The target is a bacterial HTH arsR-type domain-containing protein.

Target sequence: MSPRKCVNLESSESTPVPDRSQDDAELARLAWAIAHPARVRILRLLLAQEACVCGDLVSQLDLAQSTVSQHLKILKESGLVVGEIDGVKTCYGVNPAALRRLRVLIAEF

Starting antibody Fv (heavy chain H: and light chain L:, each numbered sequentially): VH: EVQLVESGGGLVQPGGSLRLSCAASGFTSDNYLTNWVRQAPGKGLEWVGEILKYENSYTTHYAESVKGRFTISRDDSKNSLYLQMNSLKTEDTAVYYCARIDFIWSGGRWSTSEYGPWGQGTTVTVSS VL: DIVMTQTPLSLSVTPGQPASISCKSSQSVLYSASINDLNWVLQKPGQSPQRLIYEASKRDSGVPDRFSGSGSGTDFTLKISRVEAEDVGVYYCMQYYGLTTFGQGTKLEIK

A model of the two together, with the target as the first chain:
């Protein structure tokens, strides 16, 4: 069987592309926030528990404290992670609405 | 006490337009999504669409059966949600409900709240 | 979209007997650890829908303890240990792990 012929975007045979610029920007922002193995690992650690995770994430990640702090900042600024003070410790959890938003945006491809 | 009240239903001819409203009272959570759900006579529940809160720029999603014809909007100053229905078809005949899902951080965990009750619904009849 | 498939679609039960309704999702709705975005909703005759069970197994406020939910991932079950006359109606499973979808509904009737 012959391969499918490529489409020339300048031709009348091309399909118009819907304008999704706002969704594309949001998808890119959320995807960028998880585009590092350490940040994926942090999300997995947080999702493994029914409740927020308190304590020293550094010991779980084999990374310098400053590096872990940078990753958590990126995740928190994206809205994927929420931090909350519980006594003298900070506890973290994944925001289910933000994670759902990312799933929905990806599924639209 | 959380309450949702739908209104604006009525009889309309095919091709017509109608605007439904959902008035909310008794809650102020800002991490939620709000849904329109419909039920045709003698049929099951069918999701129509959703709208997210202000932080997500009121992003909307729609079922394929209504995409391009229905528009969900909200007015936070009135605690109200709207469903603008254009190019109505006979298959759009249904009772329309609004429902809200709150994502709540409580007790060191995320959960969904109990919904406020589904409202009583508002009936839309599309016939010639 | 995540397809929710309920069985049976109709159920006729003698009062006091148990009832069981199955719901299968086309993909996992397990969000984290043991938390599933799976709800059971009851619509009694002439009434609006009302949530019975959330997170697959947790009863909503005011729901009698004869209702129980179980399952994880893709396979879920709602059980009524002893059916009463007030339990008649249509039961739906639903999810909002992705865009919201409902099962077809299971009509519960009393013999």
């Amino acid at each position: 069987m012959s391969p499918r012929k490529c489409v020339n975007l300048e031709s009348s045979e091309s399909t118009p592309v819907p304008d999704r610029s706002q969704d594309d920007a949001e998808l890119a922002r959320l995807a960028w926030a998880i585009a590092h193995p350490a940040r994926v690992r942090i999300l997995r650690l947080l999702l493994a528990q029914e409740a927020c995770v308190c304590g020293d994430l550094v010991s779980q990640l084999d990374l310098a404290q400053s590096t872990v702090s940078q990753h958590l900042k990126i995740l928190k600024e994206s809205g994927l992670v929420v931090g909350e003070i519980d006594g003298v410790k900070t506890c973290y959890g994944v925001n289910p609405a933000a994670l759902r938003r990312l799933r929905v945006l990806i599924a639209e491809f | 006490e959380v309450q949702l009240v739908e209104s604006g239903g009525g009889l309309v001819q095919p091709g017509g337009s109608l605007r439904l409203s959902c008035a909310a009272s008794g809650f102020t959570s800002d991490n939620y999504l709000t849904n329109w759900v419909r039920q045709a006579p003698g049929k099951g529940l069918e999701w129509v669409g959703e709208i997210l809160k202000y932080e997500n720029s009121y992003t909307t999603h729609y079922a394929e059966s209504v995409k391009g014809r229905f528009t969900i909007s909200r007015d936070d100053s009135k605690n109200s949600l709207y469903l603008q229905m254009n190019s109505l078809k006979t298959e759009d005949t249904a009772v329309y409900y609004c429902a809200r899902i709150d994502f709540i951080w409580s007790g060191g965990r995320w959960s969904t709240s109990e919904y406020g009750p589904w409202g009583q619904g508002t009936t839309v009849t599309v016939s010639s | 979209d995540i397809v929710m498939t309920q069985t049976p679609l109709s159920l006729s039960v003698t009062p006091g007997q148990p009832a069981s309704i199955s719901c299968k999702s086309s993909q996992s709705v397990l969000y984290s650890a043991s938390i599933n975005d799976l709800n059971w909703v009851l619509q009694k005759p002439g009434q609006s829908p009302q949530r019975l069970i959330y997170e697959a197994s947790k009863r909503d406020s005011g729901v009698p303890d004869r209702f129980s939910g179980s399952g994880s991932g893709t396979d879920f079950t709602l059980k009524i240990s002893r059916v009463e006359a007030e339990d008649v109606g249509v039961y739906y499973c639903m999810q909002y792990y992705g865009l919201t979808t409902f099962g077809q509904g299971t009509k519960l009737e009393i013999k």

The structures and outcomes below are computed predictions, and none has been checked by experiment.

## Mutant 1

With aspartate in place of H:Leu33 and tryptophan in place of L:Tyr31, is the antibody a poorer binder than the starting design?

Prediction: No, a roughly equivalent one, so the start remains the current lead. H:Leu33 only grazes target Arg100, leaving little to lose. The tryptophan still rests against target Leu47 and Pro96, but gives up tyrosine's contact with Leu99 and its hydrogen bond to the Val94 backbone, which suggests that neither is essential.

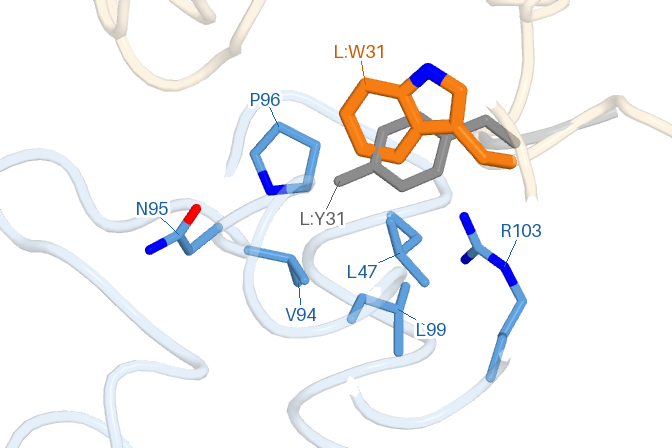
Tryptophan (new side chain, orange) in place of L:Tyr31 (old, gray), with target Leu47, Val94, Pro96 and Leu99 (blue). Here and below, any dashes link polar atoms that lie close in one sampled model; the text counts only contacts that most of the models share.

## Mutant 2

Any binding penalty from isoleucine in place of H:Glu50 and tryptophan in place of L:Tyr96?

Prediction: Yes, a large one. Both original residues hold target Arg100, the glutamate by a salt bridge and the tyrosine through its backbone. The mutant has no reliable modelled pose, but removing the arginine's charge partner is a plausible cause.

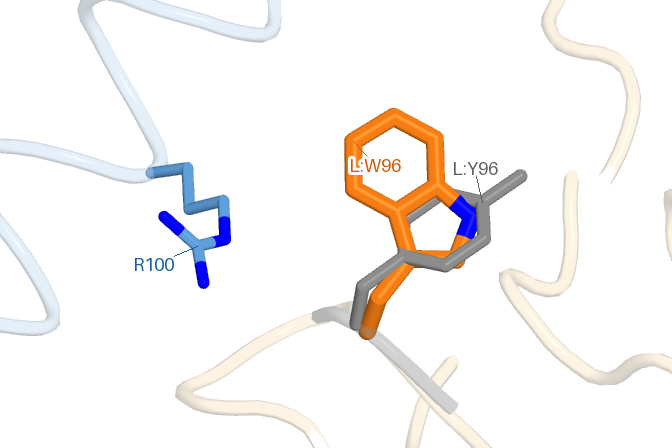
Tryptophan in place of L:Tyr96, overlaid on the lead's pose beside target Arg100.

## Mutant 3

What would you expect from threonine in place of H:Asn31 and aspartate in place of L:Gly98?

Prediction: Expect much weaker binding. In the lead, H:Asn31 brushes target Asn95 and Ala97, while the L:Gly98 backbone hydrogen-bonds to target Arg100. The mutant cannot be placed confidently. Aspartate's charge may be unwelcome near the target's nonpolar Val104, though either edit could be responsible.

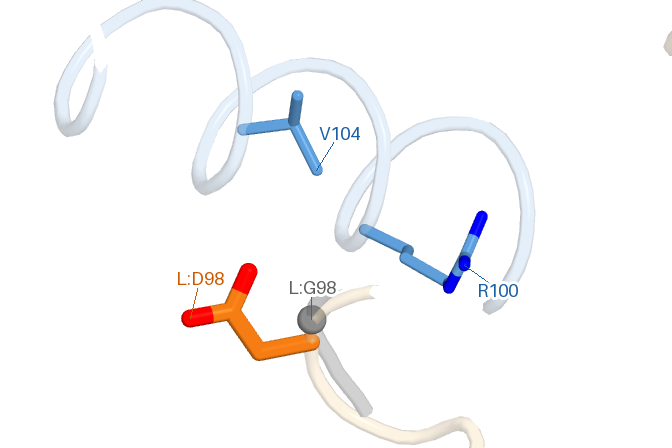
Aspartate in place of L:Gly98, with target Arg100 and Val104.

## Mutant 4

Do valine in place of H:Thr59 and aspartate in place of L:Tyr97 make a poorer binder than the current lead?

Prediction: Yes, a far poorer one. H:Thr59 lies against target Arg101 and hydrogen-bonds to it, and L:Tyr97 holds target Arg103 by packing and a backbone hydrogen bond. The new contacts are uncertain, but valine lacks the hydroxyl and aspartate the ring, so both arginines may lose support.

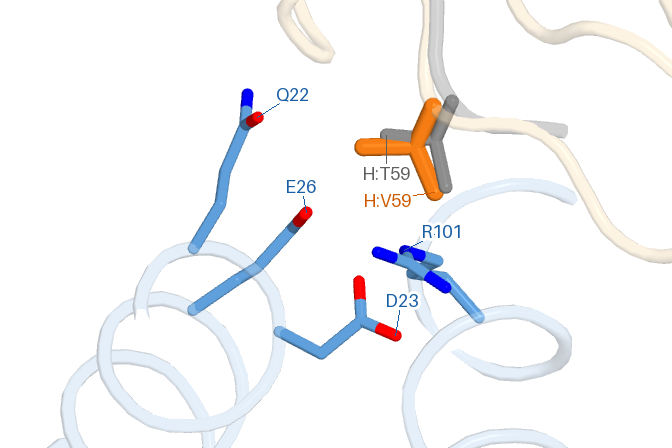
Valine in place of H:Thr59, with target Gln22, Asp23, Glu26 and Arg101.

## Mutant 5

Any binding penalty from aspartate in place of H:Glu55 and histidine in place of L:Tyr31?

Prediction: None; it's a bonus, and this mutant becomes the current lead. H:Asp55 just reaches target Gly79, whereas glutamate has no steady contact. Histidine trades tyrosine's packing and hydrogen bond for light touches on target Leu47, Pro96 and Arg103.

The gain may therefore be indirect. H:Tyr54 now hydrogen-bonds to target Arg29 and leans on Arg101, and L:Asp37 forms a salt bridge with target Arg103, although L:Ile35 loses contact with target Glu50.

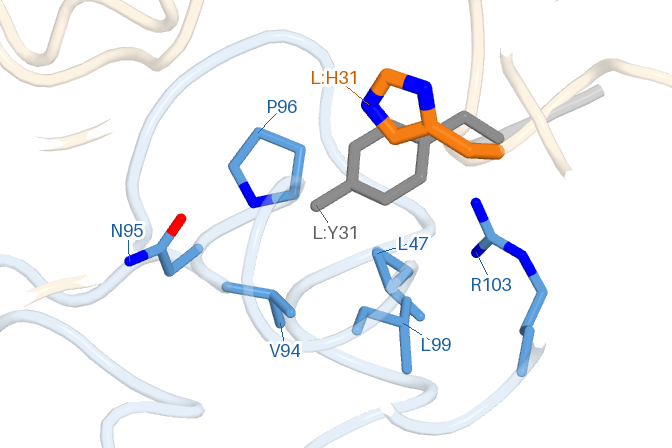
Histidine in place of L:Tyr31, with target Leu47, Val94, Pro96 and Arg103.

## Mutant 6

What would you expect from tyrosine in place of H:Trp110 and asparagine in place of L:Leu99?

Prediction: Expect weaker binding, likely. The CDR-H3 tryptophan covers target Val82, Val94, Asn95 and Pro96 and hydrogen-bonds to the Val94 backbone; tyrosine keeps only Pro96. The polar asparagine merely skims target Val104, where leucine sits snugly. Both losses of nonpolar contact could contribute.

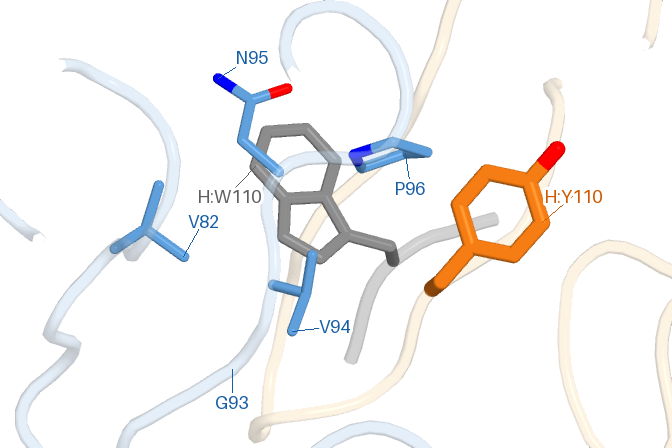
Tyrosine in place of H:Trp110, with target Val82 and Gly93 to Pro96.

## Mutant 7

Is the mutant with lysine in place of L:Thr100 a poorer binder than the current lead?

Prediction: Yes, much poorer. Threonine makes only glancing contact with target Arg100, and the mutant has no dependable pose. A long, positive side chain probably crowds or repels that arginine, so even a lightly engaged position can be restrictive.

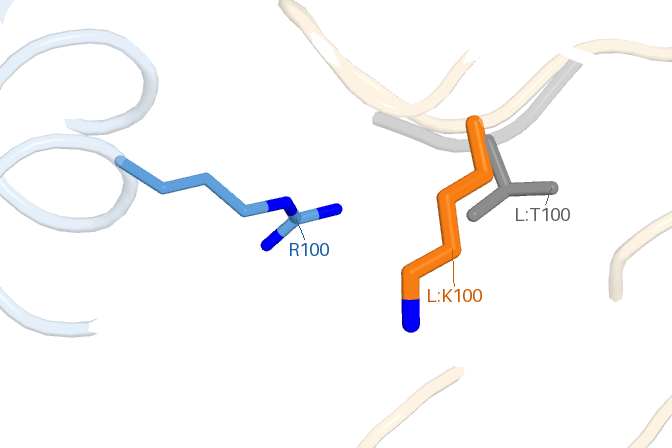
Lysine in place of L:Thr100, overlaid on the lead's pose beside target Arg100.

## Mutant 8

Any binding penalty from alanine in place of H:Ile101 and tyrosine in place of L:His31?

Prediction: None, and no bonus either, so the current lead stands. Neither H:Ile101 nor its replacement steadily touches the target, while the restored tyrosine meets target Pro96 more fully than histidine does. Elsewhere, H:Leu33 loses its packing with target Arg100, H:Tyr54 its hydrogen bond to target Arg29, and L:Asp37 its salt bridge. The contacts do not explain why these losses cost so little.

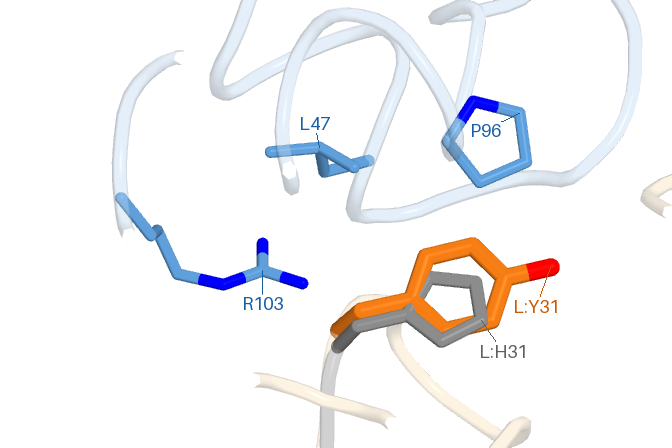
Tyrosine in place of L:His31, with target Leu47, Pro96 and Arg103.

## Mutant 9

What would you expect from lysine in place of H:Leu33 and threonine in place of L:Tyr97?

Prediction: Expect far weaker binding. In the current lead, the leucine rests on target Arg100 and the tyrosine on target Arg103. No trustworthy pose emerges for the mutant. Lysine may repel the first arginine, and threonine may be too small to cover the second.

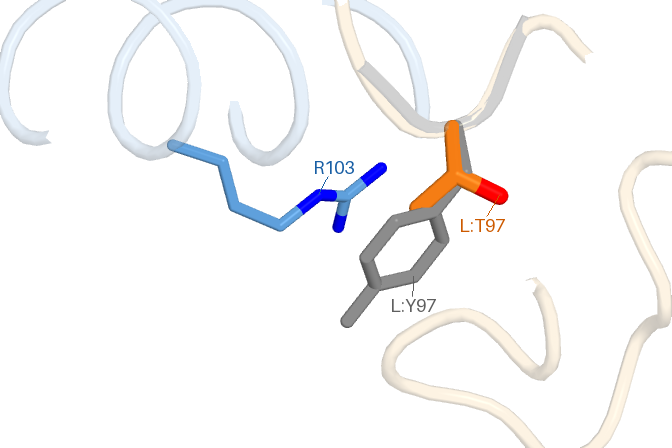
Threonine in place of L:Tyr97, overlaid on the lead's pose beside target Arg103.

## Mutant 10

Do glutamine in place of H:Glu50 and glycine in place of L:Ser32 make a poorer binder?

Prediction: Yes, by a wide margin. Glutamine has glutamate's shape without the charge needed for a salt bridge to target Arg100, and glycine removes a side chain next to target Leu47. With the mutant's placement unresolved and two edits involved, the lost charge is a likely but unproven cause.

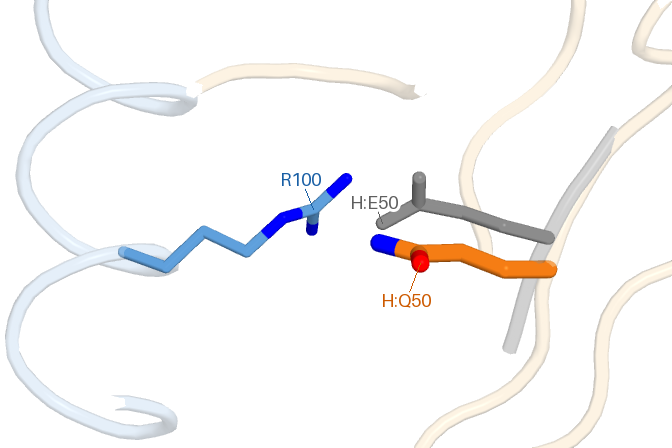
Glutamine in place of H:Glu50, overlaid on the lead's pose beside target Arg100.

## Mutant 11

Any binding penalty from threonine in place of H:Ser57 and leucine in place of L:Gly98?

Prediction: None; it's a gain, and both edits join the current lead. Threonine, like serine, only grazes target Glu26, adding a faint touch on Arg29. Leucine reaches Arg103, Val104 and Ala107 on the target helix, while the backbone hydrogen bond to Arg100 passes to L:Leu99. L:Ser32 slips away from target Leu47.

The added nonpolar packing seems the likelier source of the gain, and fits the poor showing of the mutant with aspartate here.

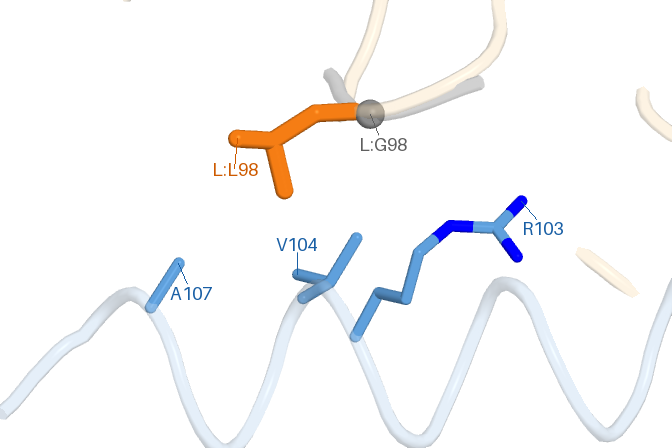
Leucine in place of L:Gly98, with target Arg103, Val104 and Ala107.

## Mutant 12

What would you expect from phenylalanine in place of L:Asp37?

Prediction: Expect stronger binding, probably; this becomes the current lead. The salt bridge to target Arg103 gives way to a ring set against target Pro96, and L:His31 and L:Ser32 settle onto target Leu47. Aromatic rings pair well with proline, and this packing apparently outweighs the lost charge pair.

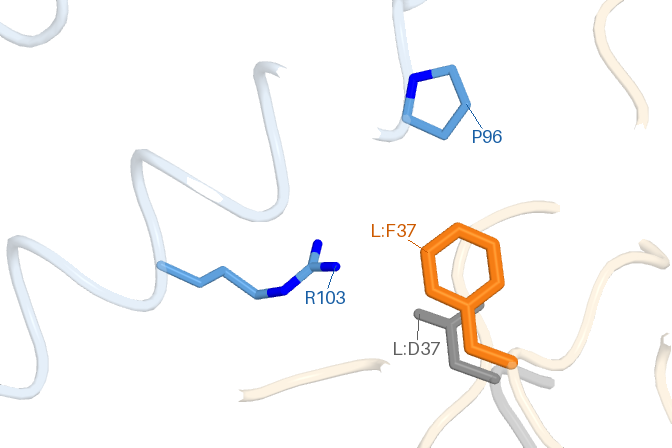
Phenylalanine in place of L:Asp37, with target Pro96 and Arg103.

## Mutant 13

Do glutamine in place of H:Leu33 and tyrosine in place of H:Trp105 make a poorer binder?

Prediction: Yes, a much poorer one. Glutamine swaps packing for a hydrogen bond at target Arg100. Tyrosine bonds to the backbone of target Tyr92 and Gly93, but loses tryptophan's contact with Cys52 and hydrogen bond to Glu84. H:His61 also shifts from target Glu108 to Arg101. The new hydrogen bonds seem not to repay the lost contacts.

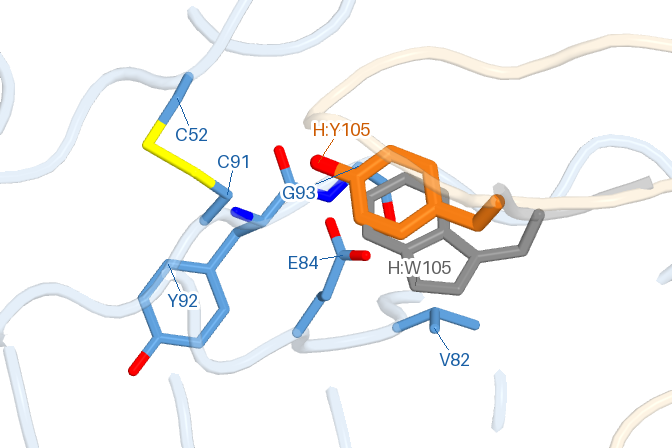
Tyrosine in place of H:Trp105, with target Cys52, Val82, Glu84, Tyr92 and Gly93.

## Mutant 14

Any binding penalty from arginine in place of H:Glu50 and asparagine in place of L:Tyr97?

Prediction: Yes, a severe one. The salt-bridge partner of target Arg100 turns positive, and the ring against target Arg103 disappears. Repulsion and lost packing are reasonable inferences, though there is no firm pose to confirm them.

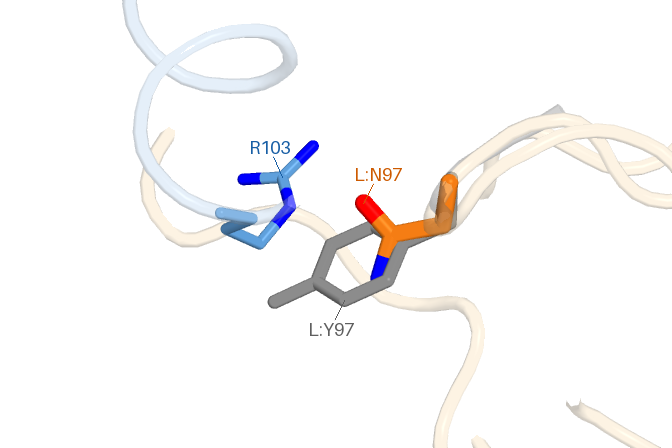
Asparagine in place of L:Tyr97, overlaid on the lead's pose beside target Arg103.

## Mutant 15

What would you expect from valine in place of H:Trp110 and glutamate in place of L:Tyr96?

Prediction: Expect much weaker binding. Valine still meets target Val94 and Pro96, but loses Val82, Gly93, Asn95 and the hydrogen bond to the Val94 backbone. H:Thr59 also loses its hydrogen bond to target Arg101. Glutamate preserves the backbone bond to target Arg100, making the missing tryptophan the likelier cause.

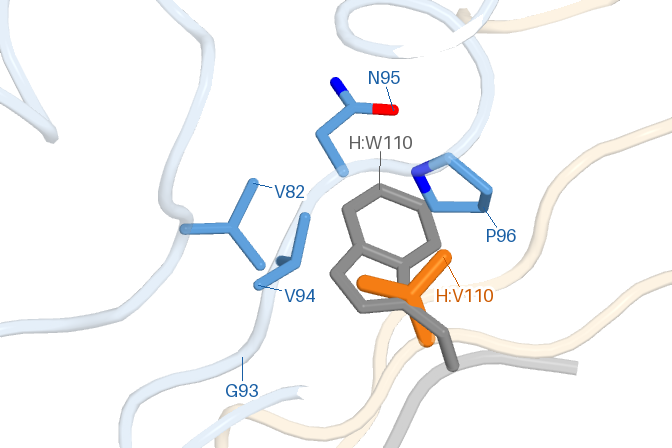
Valine in place of H:Trp110, with target Val82 and Gly93 to Pro96.

## Which design ranks highest?

Mutant 12 does, with a confident modelled interface and far better predicted binding than the start. It carries H:Asp55, H:Thr57, L:His31, L:Phe37 and L:Leu98.

Its sequence: VH: EVQLVESGGGLVQPGGSLRLSCAASGFTSDNYLTNWVRQAPGKGLEWVGEILKYDNTYTTHYAESVKGRFTISRDDSKNSLYLQMNSLKTEDTAVYYCARIDFIWSGGRWSTSEYGPWGQGTTVTVSS VL: DIVMTQTPLSLSVTPGQPASISCKSSQSVLHSASINFLNWVLQKPGQSPQRLIYEASKRDSGVPDRFSGSGSGTDFTLKISRVEAEDVGVYYCMQYYLLTTFGQGTKLEIK

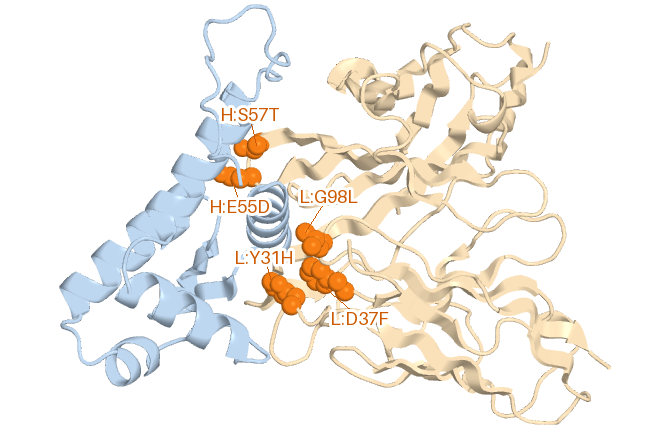
The final complex, with the target pale blue, the binder pale orange and side chains that differ from the start as orange spheres.

## What does this target want from a binder?

Along the target's arginine-rich helix, the predictions favor a negative charge at H:Glu50 for Arg100, a hydroxyl at H:Thr59 for Arg101 and a ring at L:Tyr97 for Arg103. They also favor nonpolar cover, with L:Phe37 on target Pro96 and L:Leu98 and L:Leu99 around target Val104. On the target's strands, they prefer the broad, hydrogen-bonding rings of H:Trp105 and H:Trp110. L:His31 appears more forgiving, with other aromatic residues tolerated there.

The models disfavor positive charge near target Arg100, loss of the charge at H:Glu50, and smaller residues in place of either tryptophan or L:Tyr97. Only the benefit of L:Phe37 and the cost of L:Lys100 rest on single edits; the other preferences are inferred from paired edits and their contacts.